The binder covers a mostly helical surface of its target, a DUF3418 domain-containing protein from Mycobacterium. Leucines and isoleucines give this surface a greasy floor, with arginines and asparagines alongside and a loop between the helices. A 79-residue minibinder lies against it using its first and third helices.

Target sequence: PPPAQTDAIADIRAQLNRLLPAGFVTATGPAHLADLNRYLLGIRRRLDGLPRAAQADRDRMQQVHAVRDAYDELVQNLPQPARATADVRDIARQIEELRVSLWAQQLGTPSPVSEQRIYRAIDAVRDRW

Starting binder: MSRKEEREKELEEYLERNRRVLEEIAELFMKQFEDADDDEGEDYDDDDDDEEARELKEWLKELLGIRLLAALEELLRAR

Computed backbone of the complex, before any changes:
């Protein structure tokens, strides 16, 4: 693929590995799978538009990576038991919802999502631990 | 139909929707590599592209076959 699209493909590959990890185990019902469906539809829309919109894709990817980097730094500084809590997992979910809002806004998100809301959620976890 | 049968049907429908979308994603991935050998853009040929395309195809097959199928088996096991 063209060099400009290689970064986008790598980003999507990393996203899919996070959404469908090796040893994927779920006790959750249709709600979890419905969320997954929206995230996959967002990836499909992103890929469908990628040949025509490589610069816009790079800009959106950089927005998400900034938030993801902050989340990863939070997790690195948390004690091991805290990393698996619902609050920490919800931040990762909000990052996926941010991706939907950037690439597939017509799908909608269950609640408002923004970089500012995600940073506030990161701060709340940091203050608790 | 019973509540248990309704839940199983709903779960199967969601899993099928996800599998179908993932197959479409795999097709779009493959299209990106096929379109890249066209003369319409810069006429550069990197041998690394062939290796990346082959590796990506294998990864997508693993993702579709092993990970999604395993998730389906886990969900249905709880019935």
């Amino acid at each position: 693929p063209p060099p400009a699209q290689t970064d986008a493909i790598a980003d999507i590959r990393a996203q899919l590995n996070r959404l469908l990890p090796a040893g994927f185990v779920t006790a959750t019902g249709p709600a979890h799978l419905a969320d997954l469906n929206r995230y996959l539809l967002g990836i499909r829309r992103r890929l469908d538009g990628l040949p025509r919109a490589a610069q816009a894709d790079r800009d959106r990817m950089q927005q998400v990576h900034a938030v993801r980097d902050a989340y990863d730094e939070l997790v690195q500084n948390l004690p091991q038991p805290a990393r698996a809590t619902a609050d920490v997992r919800d931040i990762a979910r909000q990052i996926e919802e941010l991706r939907v809002s950037l690439w597939a806004q017509q799908l909608g998100t269950p609640s408002p999502v923004s970089e500012q809301r995600i940073y506030r959620a990161i701060d709340a976890v940091r203050d608790r631990w | 139909m019973s509540r248990k049968e309704e839940r199983e049907k709903e779960l199967e429908e969601y899993l099928e929707r996800n599998r179908r979308v993932l197959e479409e994603i795999a097709e779009l991935f493959m299209k990106q590599f096929e379109d890249a050998d066209d003369d319409e853009g810069e006429d550069y040929d990197d041998d690394d592209d062939d290796e990346e395309a082959r590796e990506l195809k294998e990864w997508l097959k693993e993702l579709l076959g092993i990970r999604l199928l395993a998730a389906l088996e886990e969900l249905l096991r709880a019935r």

All structures and binding outcomes here are computed, and none has been checked by experiment. Edits are always in the binder, and each mutant is built on and compared with the running best, initially the starting design.

## Mutant 1: L15F+Q32A+E73R

In helix 1, binder Leu15 rests on target Leu33, and Gln32 hydrogen-bonds to the backbone of target Leu47. Glu73, in helix 3, has no steady partner. The combination is predicted to weaken binding sharply, leaving no reliable pose. Losing the hydrogen bond is a plausible cause, but this mutant cannot separate the edits.

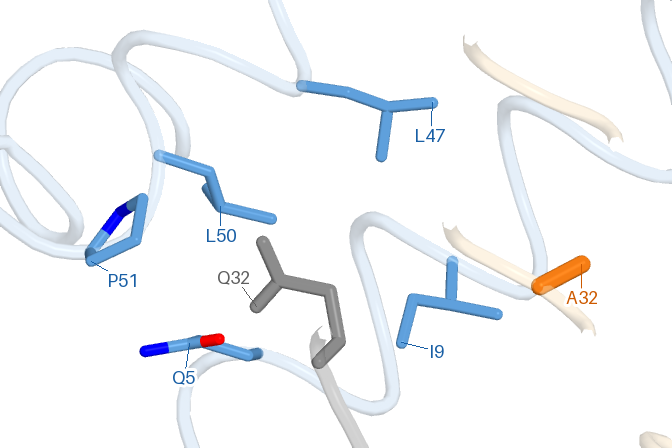
Q32A overlaid on the earlier pose near target Ile9 and Leu47, with the old side chain gray, the new one orange and target residues blue. The close-ups each come from a single predicted structure, whose polar contacts are dashed; the discussion ignores those that don't recur across predictions.

## Mutant 2: D43A+E74A

Binder Asp43, in helix 2, makes no lasting contact, while Glu74 leans on target Val25. Predicted binding stays about the same. Neither alanine holds on to the target, so the Val25 contact seems dispensable.

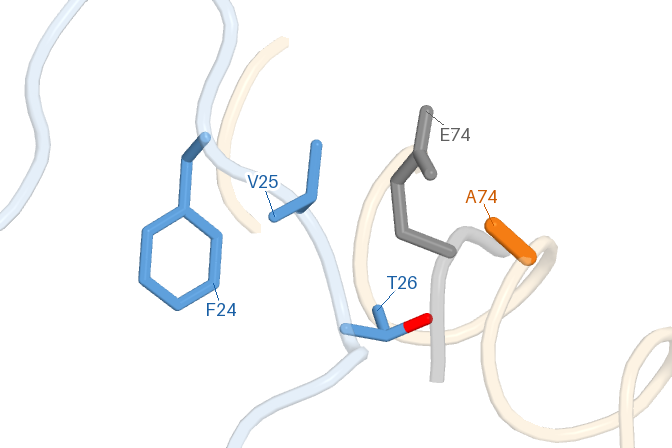
E74A beside target Phe24, Val25 and Thr26.

## Mutant 3: R67I+A71W

In helix 3, binder Arg67 hydrogen-bonds to target Asn17 and the Leu20 backbone and also lies against Leu20. Ala71 touches target Phe24. These edits are predicted to weaken binding greatly, and no dependable pose emerges. Isoleucine may fit poorly, or tryptophan may overfill a space that suits alanine.

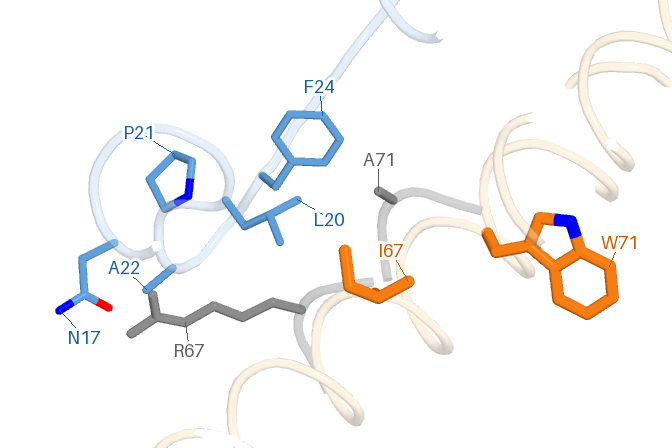
R67I+A71W overlaid on the earlier pose near target Asn17, Leu20 and Phe24.

## Mutant 4: W59Y+L63F

Binder Trp59 covers target Arg13 and Leu16 and hydrogen-bonds to Asn17. One turn along, Leu63 meets target Leu16 and Leu20. The pair is predicted to weaken binding severely, with the placement becoming uncertain. Tyrosine may be unable to reproduce the indole's broad face and hydrogen bond, though it is not tested alone.

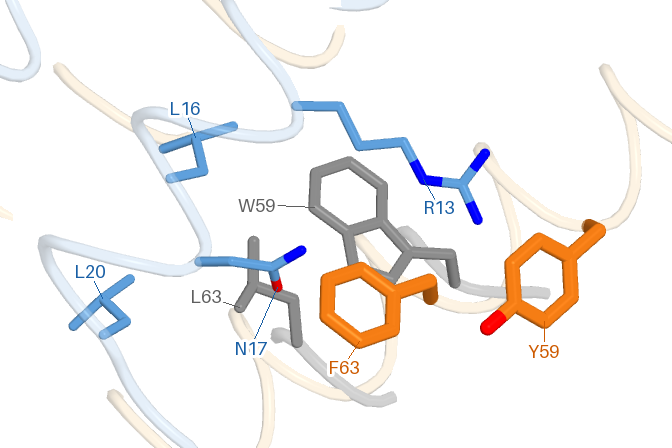
W59Y+L63F overlaid on the earlier pose near target Arg13, Leu16, Asn17 and Leu20.

## Mutant 5: Q32A

This edit removes only the binder glutamine that hydrogen-bonds to the target's Leu47 backbone. It is predicted to weaken binding drastically. No trustworthy pose remains, suggesting that the amide helps secure this end of helix 1. Q32A could therefore account for mutant 1 by itself.

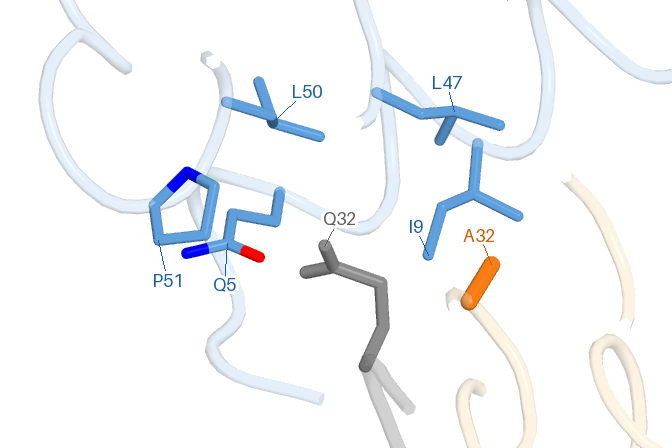
Q32A overlaid on the earlier pose near target Gln5, Ile9 and Leu47.

## Mutant 6: L11M+Y14H+F29L

Along helix 1, binder Leu11 touches target Gly29, Tyr14 covers Pro30, Leu33 and Ala34, and Phe29 sits against Ile9, Ile12 and Leu47. The trio is predicted to strengthen binding and becomes the running best.

Met11 adds target Pro30 and Leu33 to its reach, His14 keeps the tyrosine's partners, and Leu29 retains Ile9 and Leu47. Flexible methionine may follow the surface better, although credit belongs to the three edits together.

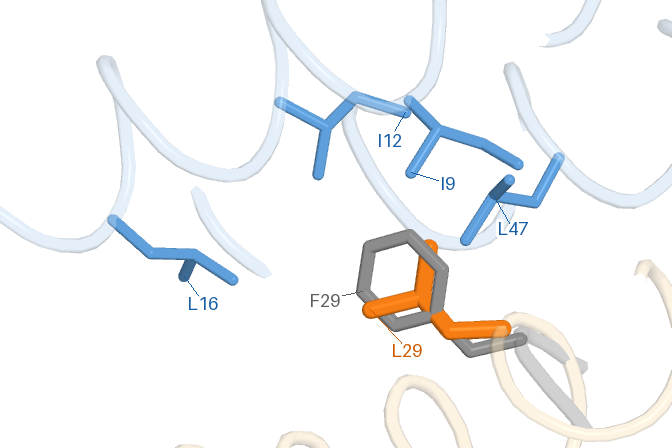
F29L among target Ile9, Ile12, Leu16 and Leu47.

## Mutant 7: N18M+I25Y+A71I

Binder Asn18 hydrogen-bonds to target Leu33 and Asn37 and nestles against Leu36 and Leu40. Ile25 contacts target Leu40, Ile43 and Arg44, while Ala71 meets Phe24 and Val25. The mutant is predicted to weaken binding substantially and has no convincing pose. Every replacement is larger, so crowding is a reasonable guess.

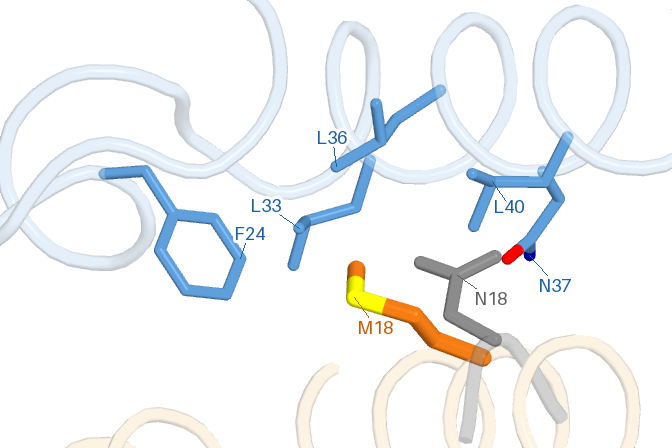
N18M near target Leu33, Leu36, Asn37 and Leu40.

## Mutant 8: N18H+L22A+L63F

Binder Asn18 sits by target Asn37 as before, and Leu22 and Leu63 both rest on target Leu16 and Leu20. Changing all three is predicted to weaken binding heavily, without a credible pose. Histidine might crowd its site, or Ala22 might leave a hydrophobic gap.

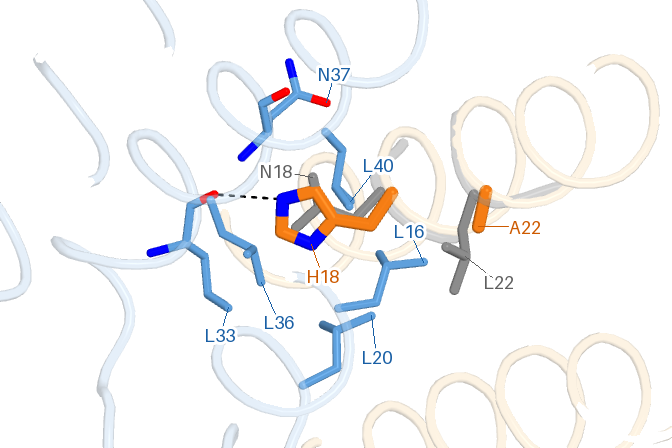
N18H+L22A near target Leu16, Leu20, Asn37 and Leu40.

## Mutant 9: V21L+E74A

Binder Val21 lies on target Leu40 and Leu41, and Glu74 now only grazes Val25. Predicted binding hardly moves. Leu21 also reaches target Arg44 and binder Leu22 picks up Leu40, but binder Leu28 loses Arg44, so the shifts may cancel. Ala74 stays marginal.

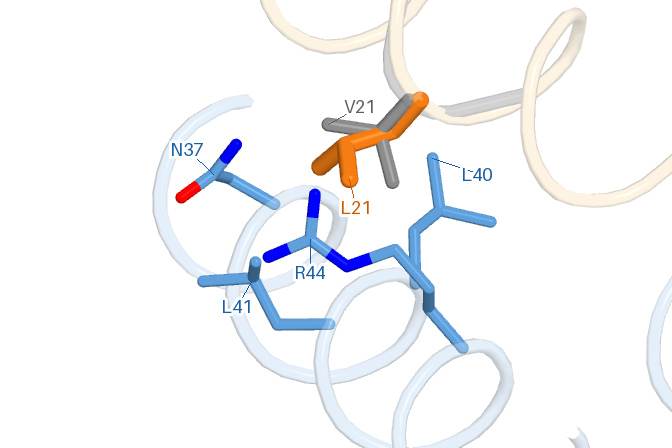
V21L beside target Leu40, Leu41 and Arg44.

## Mutant 10: Q32E

In the running best, binder Gln32 rests against target Ile9. Swapping its amide for a carboxylate is predicted to weaken binding steeply, and the pose becomes unreliable. Glutamate has nearly the same shape, but it is charged and its side chain cannot donate a hydrogen bond. Taken with Q32A, this suggests the site needs both length and a neutral tip.

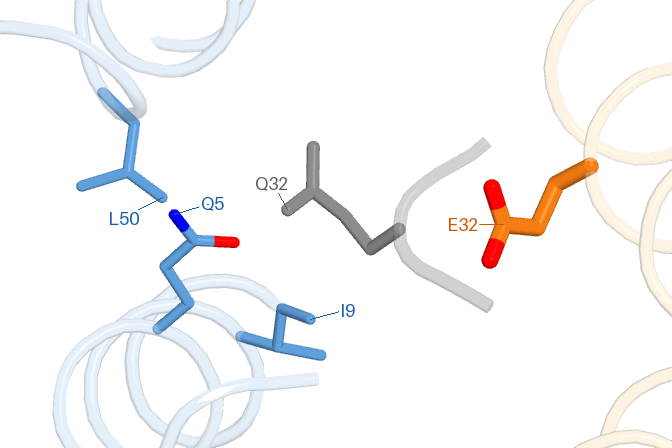
Q32E overlaid on the earlier pose near target Gln5, Ile9 and Leu50.

## Mutant 11: E24D

Binder Glu24 forms a salt bridge with target Arg44. Shortening it leaves predicted binding essentially unchanged. Asp24 keeps the bridge, probably because the flexible arginine can meet either acid.

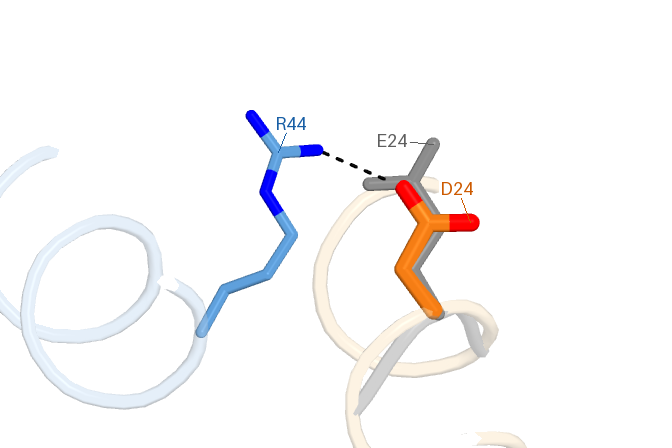
E24D next to target Arg44.

## Mutant 12: V21M+L29V+R67V

Binder Val21 touches target Leu40 and Leu41, and Leu29 touches Ile9 and Leu47. Arg67 hydrogen-bonds to target Asn17 and Leu20 and extends along Pro21 and Ala22. Together the edits are predicted to weaken binding by a wide margin, with no settled pose. The valines may fall short of their partners, and beta-branching also suits helices poorly.

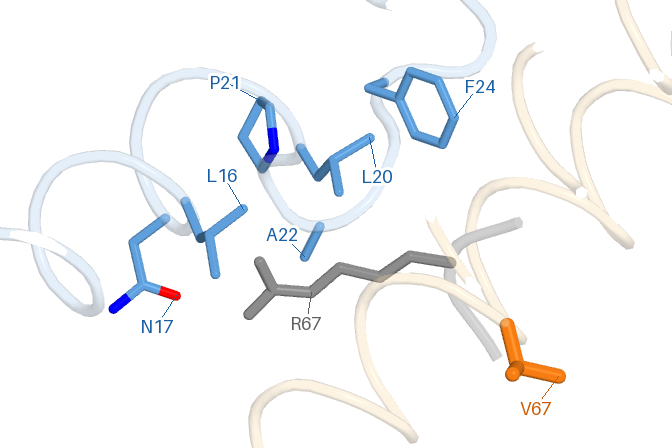
R67V overlaid on the earlier pose near target Asn17, Leu20, Pro21 and Ala22.

## Mutant 13: E10Q+L28A+L63F

Binder Glu10 touches target Pro30, Leu28 touches Arg44 and Leu47, and Leu63 touches Leu16 and Leu20. Binding is predicted to hold roughly level.

Gln10 lets go, Ala28 keeps only Leu47, and Phe63 retains both leucines. Binder Leu22 and Phe33 gain target Leu40 and Ile9 respectively, perhaps compensating. Since Phe63 is tolerated here, the other edits in mutants 4 and 8 look the likelier culprits.

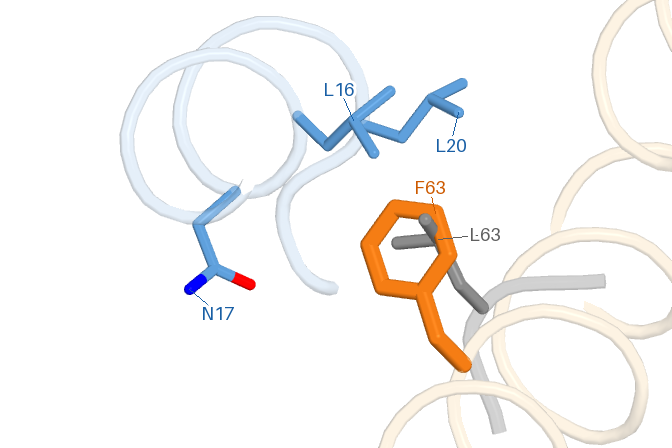
L63F beside target Leu16, Asn17 and Leu20.

## Mutant 14: V21W

Binder Val21, against target Leu40 and Leu41, becomes tryptophan. This is predicted to weaken binding dramatically, and no clear pose is found. Leucine fitted here, so the much larger, rigid indole probably exceeds the room between the helices.

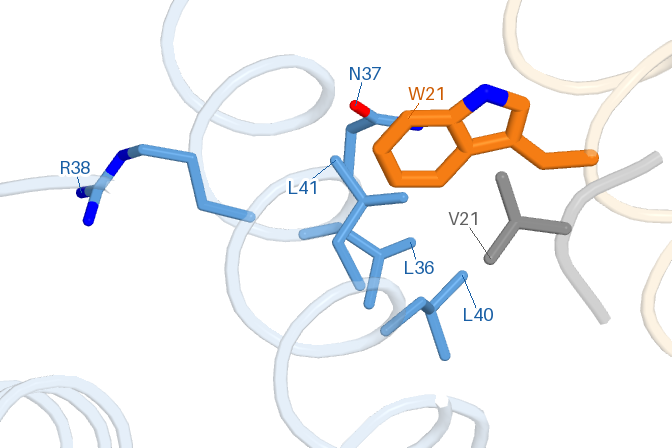
V21W overlaid on the earlier pose near target Asn37, Leu40 and Leu41.

## Mutant 15: N18A+A70G

Binder Asn18 has its hydrogen bonds to target Leu33 and Asn37, whereas Ala70 has no steady contact. The pair is predicted to strengthen binding and is carried forward as the running best.

Ala18 and binder His14 now make backbone hydrogen bonds with target Asn37, and binder Leu15 gains Val25, while a few packing contacts elsewhere drop out. A small residue at 18 may let the helices settle together, consistent with the bulkier replacements in mutants 7 and 8. Gly70 touches nothing steadily, but an indirect contribution cannot be excluded.

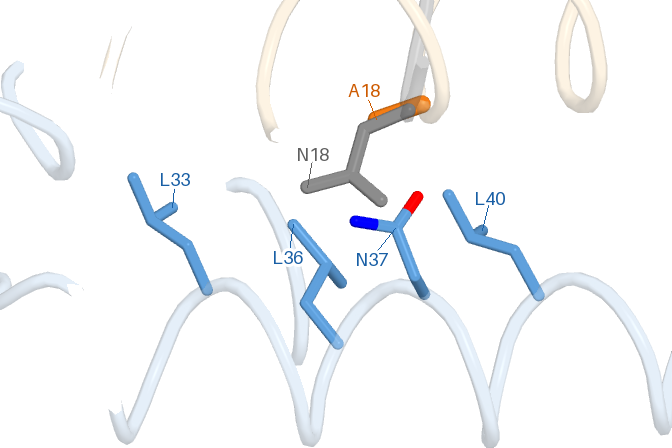
N18A near target Leu33, Leu36, Asn37 and Leu40.

## Mutant 16: R67F

Binder Arg67 still hydrogen-bonds to target Asn17 and the Leu20 backbone. Phenylalanine in its place is predicted to strengthen binding, giving a new running best.

Phe67 gives up the hydrogen bonds but stays against Leu20. Binder Leu22 shifts from target Leu16 to Leu20, Glu55 gains a salt bridge to target Arg13, and Leu15 loses Phe24 and Val25. A flat ring may cover Leu20 well without the cost of burying a charge. The isoleucine and valine tried earlier have a different shape and came with other edits.

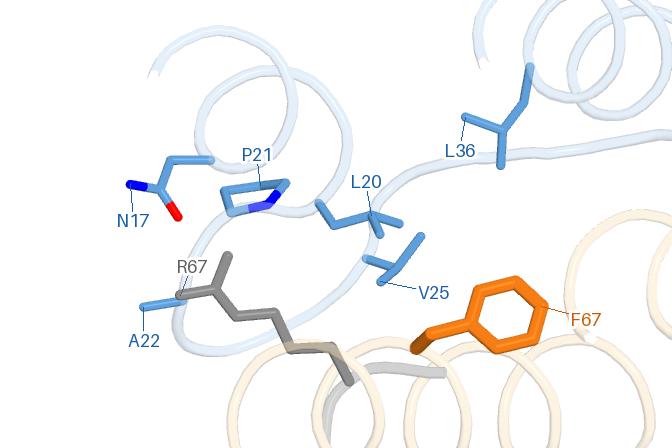
R67F near target Asn17, Leu20, Pro21 and Ala22.

## Mutant 17: D39E

Binder Asp39 sits in a loop with no steady target contact. Predicted binding is much the same, so the edit is not kept. Glu39 likewise finds no partner.

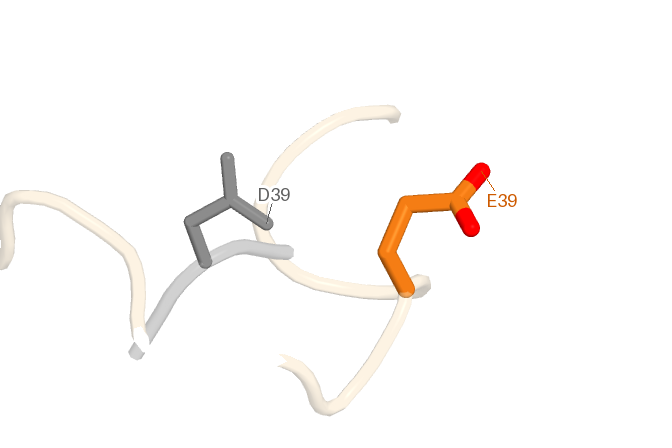
D39E with the old binder overlaid on the new pose and no target residue close enough to draw.

## What this target wants

The best design overall is mutant 16, carrying L11M+Y14H+N18A+F29L+R67F+A70G. It is predicted to bind far more strongly than the start, with a confidently modelled interface.

Final binder: MSRKEEREKEMEEHLERARRVLEEIAELLMKQFEDADDDEGEDYDDDDDDEEARELKEWLKELLGIFLLGALEELLRAR

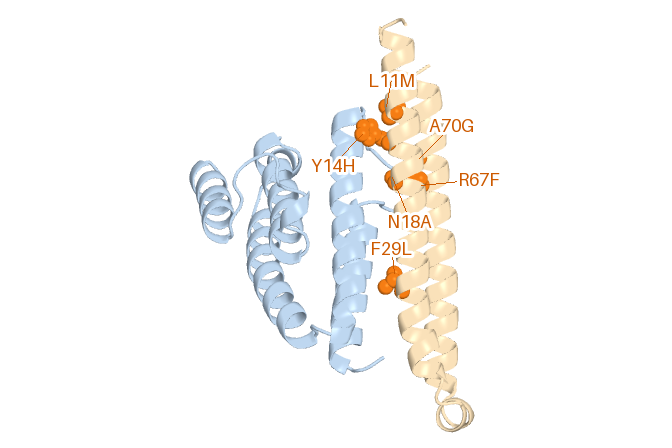
The final complex, with the target pale blue, the binder pale orange and side chains that differ from the start as orange spheres.

On binder helix 1, the predictions favor Met11 and His14 over target Pro30 and Leu33, and a small residue at 18 opposite target Asn37, though these arrived in combinations. Medium aliphatic side chains at 21, 22, 25 and 29 cover target Leu40, Leu20, Ile43 and Leu47. Either acid at 24 pairs with target Arg44, and position 32 favors glutamine.

On helix 3, they favor Trp59 against target Arg13, Leu16 and Asn17, leucine or phenylalanine at 63, and phenylalanine at 67 over target Leu20. Binder positions 39, 43 and 74 appear to matter little.

The clearest things to avoid are alanine or glutamate at 32 and tryptophan at 21, each predicted to be very damaging alone. Extra bulk at 18, 25 or 71, tyrosine at 59 and beta-branched residues at 67 are also suspect, but only on the evidence of combined edits.